The target is acylphosphatase from Branchiostoma.

Target sequence: MRYKYVGGLSTLLLCLLMGLTASKDQPPEEQQCVAMPNLVSVEYEIHGNVQGVFFRAYTEEQASRLGLVGWVRNTRRGTVDGVVQGRREQVKQMKQWLEFTGSPMSRIERATFRNEKDISKLDFDRFKITY

Starting binder sequence: SEERAELKADIKELQAKMEKYRQKAAKYGNVDDYSAEDEHDDSPAGVKHRKYYRKFKEYGAEYQATLAELAEVEAALQ

The two are predicted to dock like this:
Amino acid sequence: MRYKYVGGLSTLLLCLLMGLTASKDQPPEEQQCVAMPNLVSVEYEIHGNVQGVFFRAYTEEQASRLGLVGWVRNTRRGTVDGVVQGRREQVKQMKQWLEFTGSPMSRIERATFRNEKDISKLDFDRFKITY
Amino acid sequence: SEERAELKADIKELQAKMEKYRQKAAKYGNVDDYSAEDEHDDSPAGVKHRKYYRKFKEYGAEYQATLAELAEVEAALQ
Repeated sequence: MRYKYVGGLSTLLLCLLMGLTASKDQPPEEQQCVAMPNLVSVEYEIHGNVQGVFFRAYTEEQASRLGLVGWVRNTRRGTVDGVVQGRREQVKQMKQWLEFTGSPMSRIERATFRNEKDISKLDFDRFKITY
Repeated sequence: SEERAELKADIKELQAKMEKYRQKAAKYGNVDDYSAEDEHDDSPAGVKHRKYYRKFKEYGAEYQATLAELAEVEAALQ
């Protein structure tokens, strides 16, 4: 108990328990659980009335607020698609926002998520609107 | 019930205001996004585009807060 961390399986178990507790009081990444992969990448495409309602601007704002990186664009199909990367919990929140919330006037009919995977490093330095 | 009905009426009014300012913004600039170039466009059209985008955001934030309040009221009613 005097150690901030111990090696091996004990560190993994402690990080899981502290992660559950710390998720309410402090961010898990400050617990230095470096042995656990915690970065995720996911591709998305949003169908519905999602163009002409500032959707890309709101997406960039939401991703930045959550500390996520990646990009978003309008497609010729009338959809909005992109990539988002970051910590698993924040990516989960972003997916929920993309599927159920969006910009105030958007009407999201369907969100598709593809190529969801764990990654070892971020591929982008910030979240950008692309064209 | 009375509180719920008032919130729903507010939501309808806010939707109308958001559409009004989206349409006004569309006269002067893009409504697909809002970029740093838009924020610094001081032409007469750029000034109006920025004004109406900011009004749209203002009413949009109010709308989202009102939706959250309605959800709380409805949850309390079970």

All structures and binding effects described here are computed predictions, and none has been measured.

The first step is F56L. Phe56, in the binder's third helix, rests against target Phe54, Tyr58 and Met105. Were the binder to take on this mutation, the predicted result would be a large loss of binding. The variant cannot be placed reliably on the target. Leucine is still hydrophobic, so the likely problem is size and shape: it lacks the broad ring that spans these side chains.

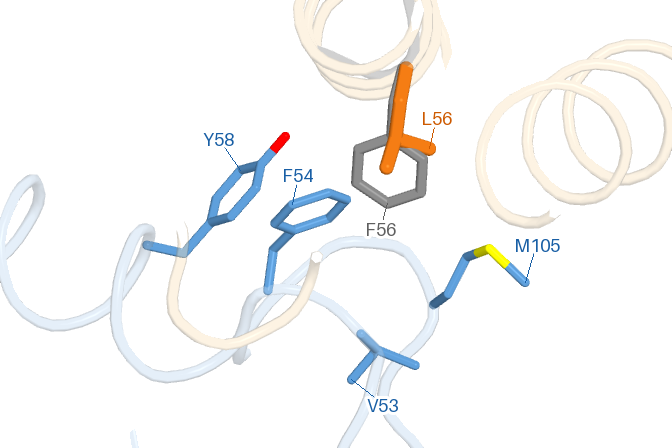
F56L laid onto the template's pose near target Val53, Phe54, Tyr58 and Met105, with the old side chain gray, the new one orange and target residues blue. These views use one predicted model apiece and draw its polar contacts as dashes; the text counts only contacts that most of the models share.

Next comes D33N+Y53F+F56E. Binder Asp33 forms a salt bridge with target Arg56, hydrogen-bonds to Tyr131 and touches Ile129, while binder Tyr53 and Phe56 both meet target Phe54. The variant's predicted affinity is far lower than the template's, and its position is uncertain. Losing the salt bridge and putting a carboxylate in a hydrophobic patch could each be costly, but their effects cannot be separated.

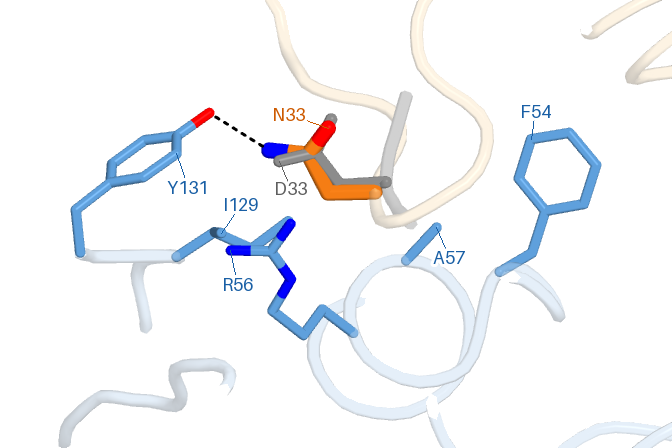
D33N with target Phe54, Arg56, Ala57, Ile129 and Tyr131.

A25I+Y53V changes two binder residues beside target Phe54: Ala25 grazes it and Tyr53 lies against it. The pair is likely a setback for predicted binding, and the model settles on no clear arrangement. Valine may be too short to replace the tyrosine ring, and both new side chains branch at the beta carbon, which helices tend to disfavor.

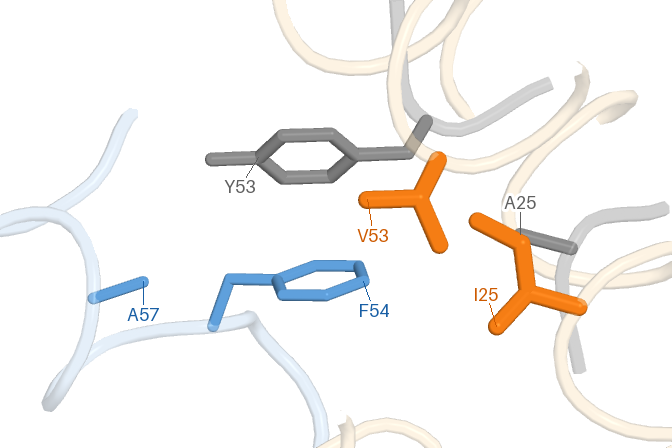
A25I+Y53V with target Phe54 and Ala57.

In E19R+Y63W, the binder's Glu19 starts out touching target Met105, and its Tyr63 touches Pro104. Predicted affinity is compromised. Both replacements keep the same partners; elsewhere, binder Asp32 gains contact with target Asn74 and binder Arg22 loses Met105. The larger side chains find nothing new to hold, though the contacts do not clearly explain the decline.

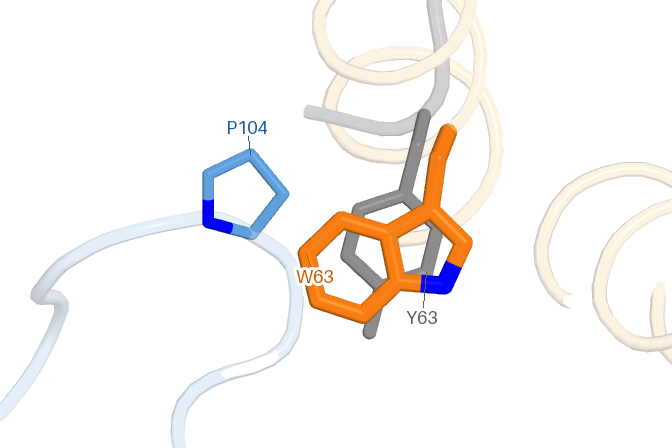
Y63W with target Pro104.

A25L+D32Y+D33S alters Ala25, at the edge of target Phe54, and both aspartates in the binder's loop. Asp32 hydrogen-bonds to target Asn74 and the Gly52 backbone, and Asp33 pairs with target Arg56. With these mutations, the modelled complex seems far more loosely bound, with no dependable geometry. Stripping both carboxylates plausibly undoes the loop's polar anchoring, although the leucine may contribute.

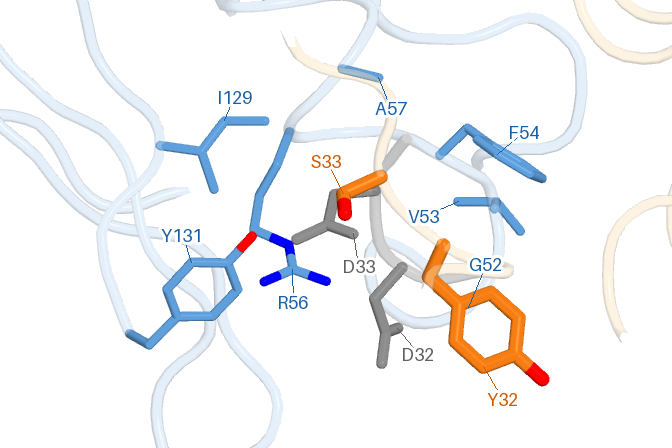
D32Y+D33S with target Gly52, Val53, Phe54, Arg56, Ala57, Ile129 and Tyr131.

K57S replaces the binder lysine that forms a salt bridge with target Glu61. Were the binder to adopt it, a loss of binding would be expected. Ser57 hydrogen-bonds to target Tyr58, but the salt bridge is gone. A short, neutral side chain apparently cannot make up for a long, positive one that reaches the glutamate.

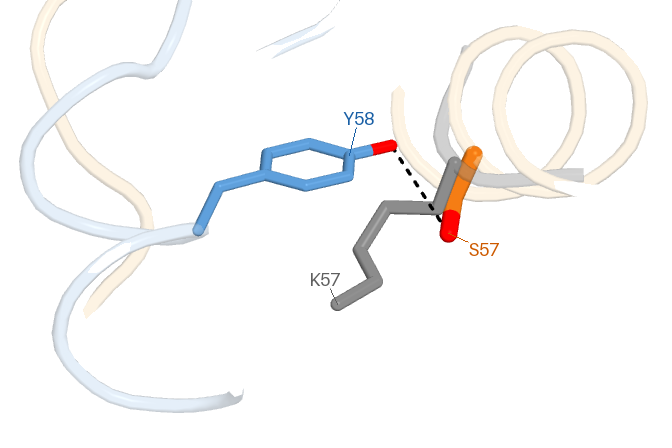
K57S with target Tyr58, the old binder laid onto the new pose.

The next step is D32Q+F56Y+Y63R. Binder Asp32 bonds to target Gly52 and Asn74, Phe56 sits in the hydrophobic patch, and Tyr63 covers target Pro104. Computed affinity falls far below the template's, and no trustworthy placement emerges. Glutamine is longer than aspartate and uncharged, tyrosine brings a hydroxyl into the patch, and arginine removes a ring from the proline. Any of these could be responsible.

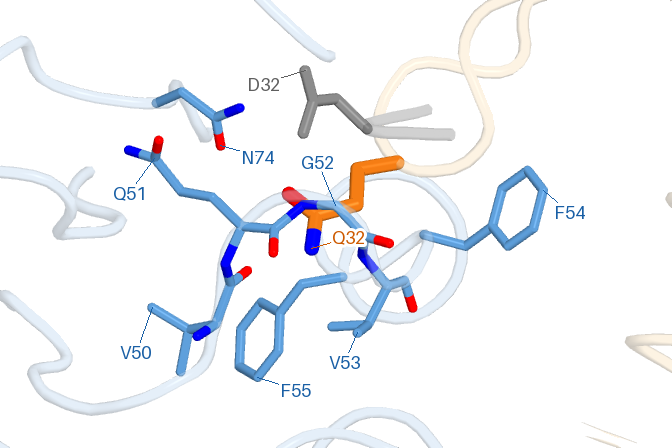
D32Q laid onto the template's pose, with target residues Val50 through Phe55 and Asn74.

Q64W changes a third-helix glutamine whose only target partner is Pro104. The prediction makes this a likely improvement. Trp64 keeps Pro104 and also reaches target Tyr58, Thr101 and Ser103. The broad indole probably covers surface that glutamine leaves open. Q64W is carried forward into the template.

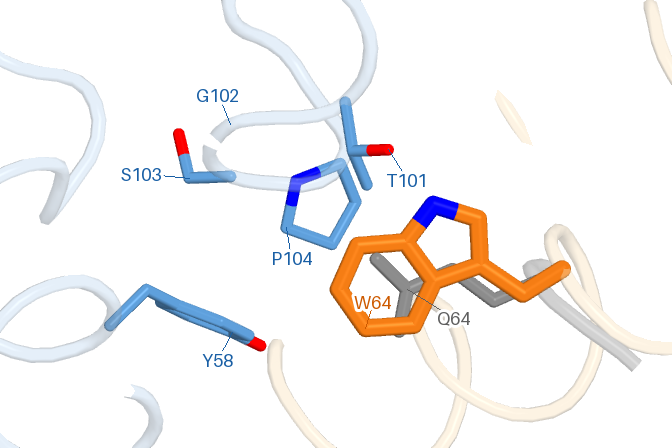
Q64W with target Tyr58, Thr101, Gly102, Ser103 and Pro104.

M18Y+E19D+K57N follows. Binder Met18 lies against target Pro104 and Met105, and Glu19 also touches Met105. Binder Lys57 now contacts target Tyr58 as well as Glu61. Predicted affinity is severely compromised, and the binder's placement is unresolved. Asparagine gives up the positive charge, as serine does, while a rigid tyrosine may fit poorly where methionine can flex. The blame cannot be divided.

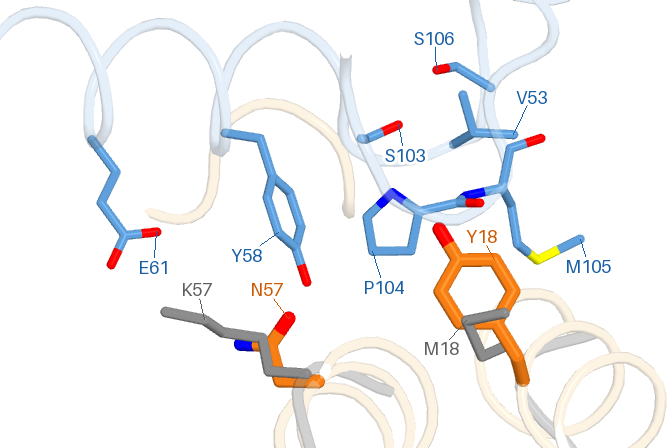
M18Y+K57N laid onto the template's pose, with target Val53, Tyr58, Glu61 and Ser103 through Ser106.

H49F+E58K changes two third-helix residues, neither in lasting contact with the target. With this pair, the modelled complex seems more tightly bound. Phe49 now meets target Phe54, while Lys58 still has no stable partner. Extra aromatic contact is an appealing explanation, but the charge reversal could also help, and neither is tested alone. Both mutations join the template.

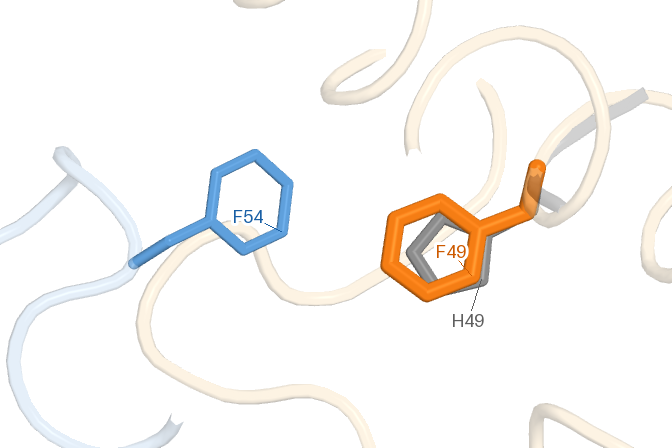
H49F with target Phe54, the old binder laid onto the new pose.

A65G removes a methyl group from a binder position that makes no regular contact with the target. Were the binder to take it on, the expected result would be essentially no change in binding. Gly65 is equally uninvolved, and any cost of glycine to the helix does not show. The template keeps Ala65.

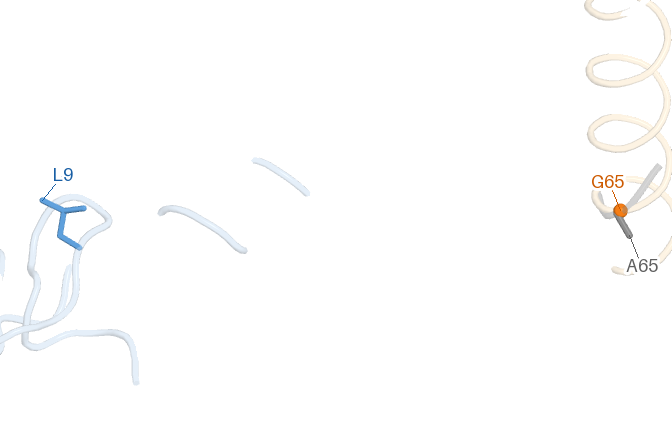
A65G with target Leu9.

R22H+D32S changes two binder residues that hydrogen-bond to the backbone of target Gly52. Arg22 also touches target Val53, and Asp32 bonds to Asn74 and, backbone to backbone, to Arg56 and Ala57. The variant has far lower predicted affinity than the template and no well-defined binding mode. Both replacements are shorter and may fall short of the Gly52 loop, though either could dominate the loss.

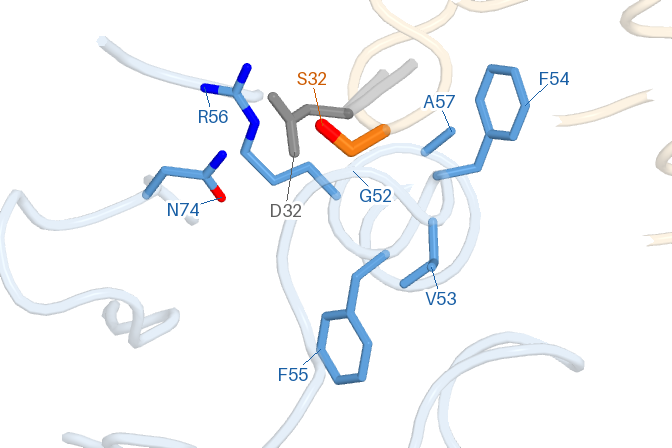
D32S laid onto the template's pose, with target residues Gly52 through Ala57 and Asn74.

In Y53E+K57N, the binder gives up the tyrosine against target Phe54 and the lysine against Tyr58 and Glu61. The pair is likely a major setback for predicted binding, and the model cannot orient the variant with certainty. An aromatic contact and a salt bridge are presumably lost together, and the added negative charge may be unwelcome near target Glu61.

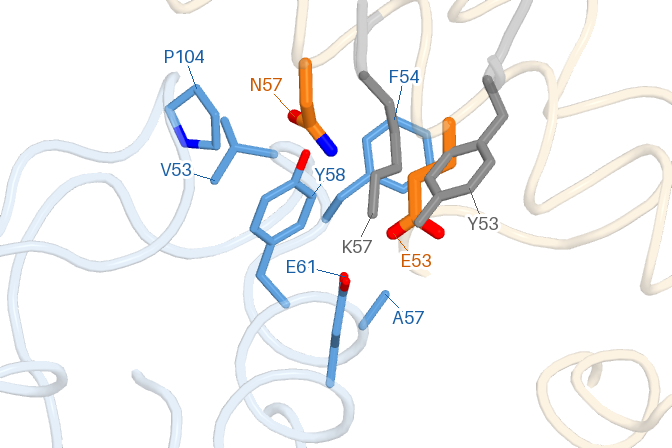
Y53E+K57N with target Val53, Phe54, Ala57, Tyr58, Glu61 and Pro104.

K12A trims a first-helix lysine that lies away from the target. Predicted affinity is about unaltered. Ala12 makes no lasting contact either, as expected for a position outside the interface, and the template stays as it is.

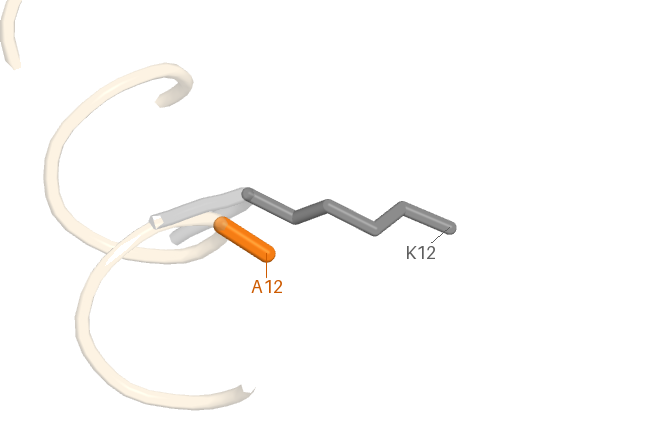
K12A, with no target residue close enough to be drawn.

E19K+F49L+G60L involves binder Glu19 beside target Met105, Phe49 beside target Phe54, and Gly60, which just brushes target Pro104. With these mutations, the modelled complex seems much more loosely bound, and its arrangement is unreliable. Leucine may not fit where glycine lets the helix approach Pro104, but the lost ring and the reversed charge are also candidates.

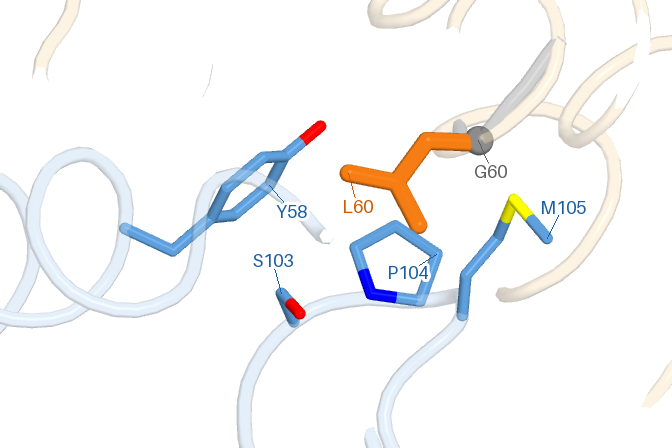
G60L laid onto the template's pose, with target Tyr58, Ser103, Pro104 and Met105.

K8L+K12A+D38S removes charges from the binder's first and second helices, at positions with no persistent target contact. Were the binder to take on this set, the predicted result would be an improvement in binding. The new residues also stay clear of the target, but the binder's loop adjusts. Its Tyr34 gains contact with target Phe54, and its Val31 trades backbone hydrogen bonds to Val53 and Phe54 for close contact with Val53. The Asp32 backbone changes how it bonds to target Arg56.

The benefit seems indirect, perhaps through the binder's fold or charge. Since K12A alone is neutral, the other mutations or the combination probably matter. All three enter the template.

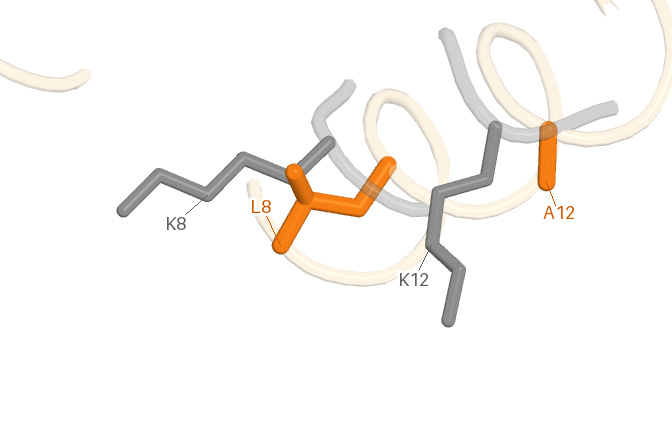
K8L+K12A, with no target residue close enough to be drawn.

The next step is E19R+A36R+Y53N. Binder Glu19 now only skims target Met105, the Ala36 backbone hydrogen-bonds to target Glu60, and Tyr53 contacts target Phe54 and Ala57. Computed affinity is far lower than the template's, with no convincing placement. Loss of the tyrosine ring is a plausible cause, in line with the valine and glutamate variants, but either arginine could contribute.

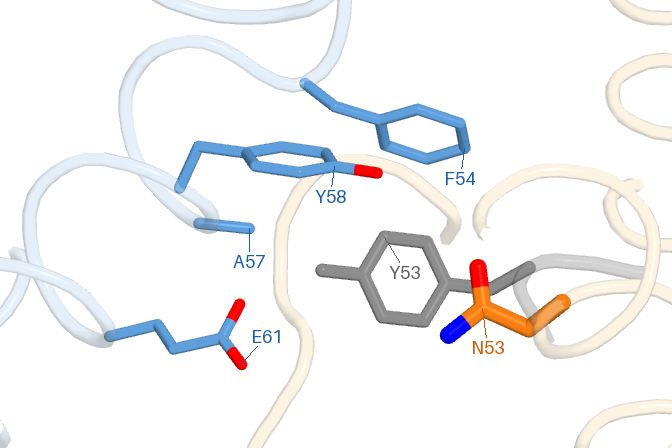
Y53N with target Phe54, Ala57, Tyr58 and Glu61.

M18D replaces the binder methionine that rests on target Pro104 and Met105. It is likely a severe setback for predicted binding, and the model finds no consistent way to seat the variant. Aspartate is short and charged, so it probably loses the hydrophobic contact and is costly to bury against these nonpolar residues.

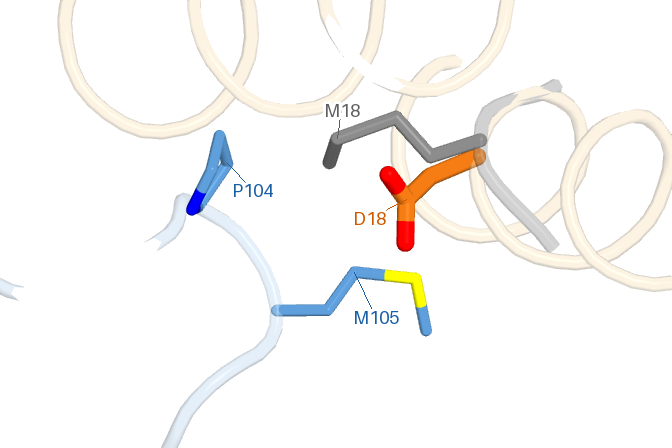
M18D laid onto the template's pose, with target Pro104 and Met105.

The best design overall carries K8L+K12A+D38S+H49F+E58K+Q64W. It is predicted to bind far better than the starting design, with a confidently modelled interface.

Its sequence is: SEERAELLADIAELQAKMEKYRQKAAKYGNVDDYSAESEHDDSPAGVKFRKYYRKFKKYGAEYWATLAELAEVEAALQ

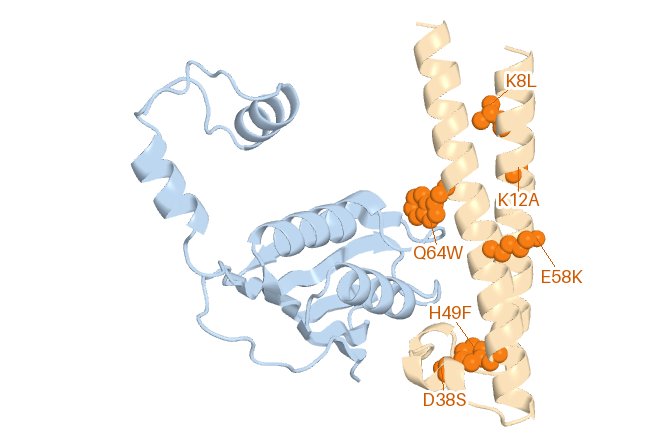
The whole final complex, with the target pale blue, the binder pale orange and the side chains that differ from the start as orange spheres.

The predictions favor a binder that covers the hydrophobic surface formed by target Phe54, Tyr58, Pro104 and Met105. Single mutations support phenylalanine over leucine at binder position 56, a nonpolar methionine over aspartate at 18, and tryptophan over glutamine at 64, where the indole lies along target Thr101, Ser103 and Pro104. Binder Tyr53 and Tyr34 meet target Phe54 and Ala57, binder Val31 meets Gly52 through Phe54, and binder Tyr63 adds cover over Pro104. Phe49 is retained, but its contact with target Phe54 is not evident in the final model.

Around that surface, the predictions favor matched polar groups: a long, positive Lys57 for target Glu61, a negative Asp33 for target Arg56, and Asp32 for target Asn74 and the Gly52 backbone. The Ala36 backbone adds a hydrogen bond to target Glu60. Only Lys57 is tested alone, so the case for the aspartates, like that for Tyr53 and Tyr63, rests on contacts and combined mutations.

The changes to avoid are those that shrink the central aromatics, put a carboxylate against the hydrophobic surface or remove the salt bridges. Added bulk at Gly60 or Tyr63 also deserves caution. Binder positions 12 and 65 tolerate the substitutions tried, and changes outside the interface can still improve predicted binding.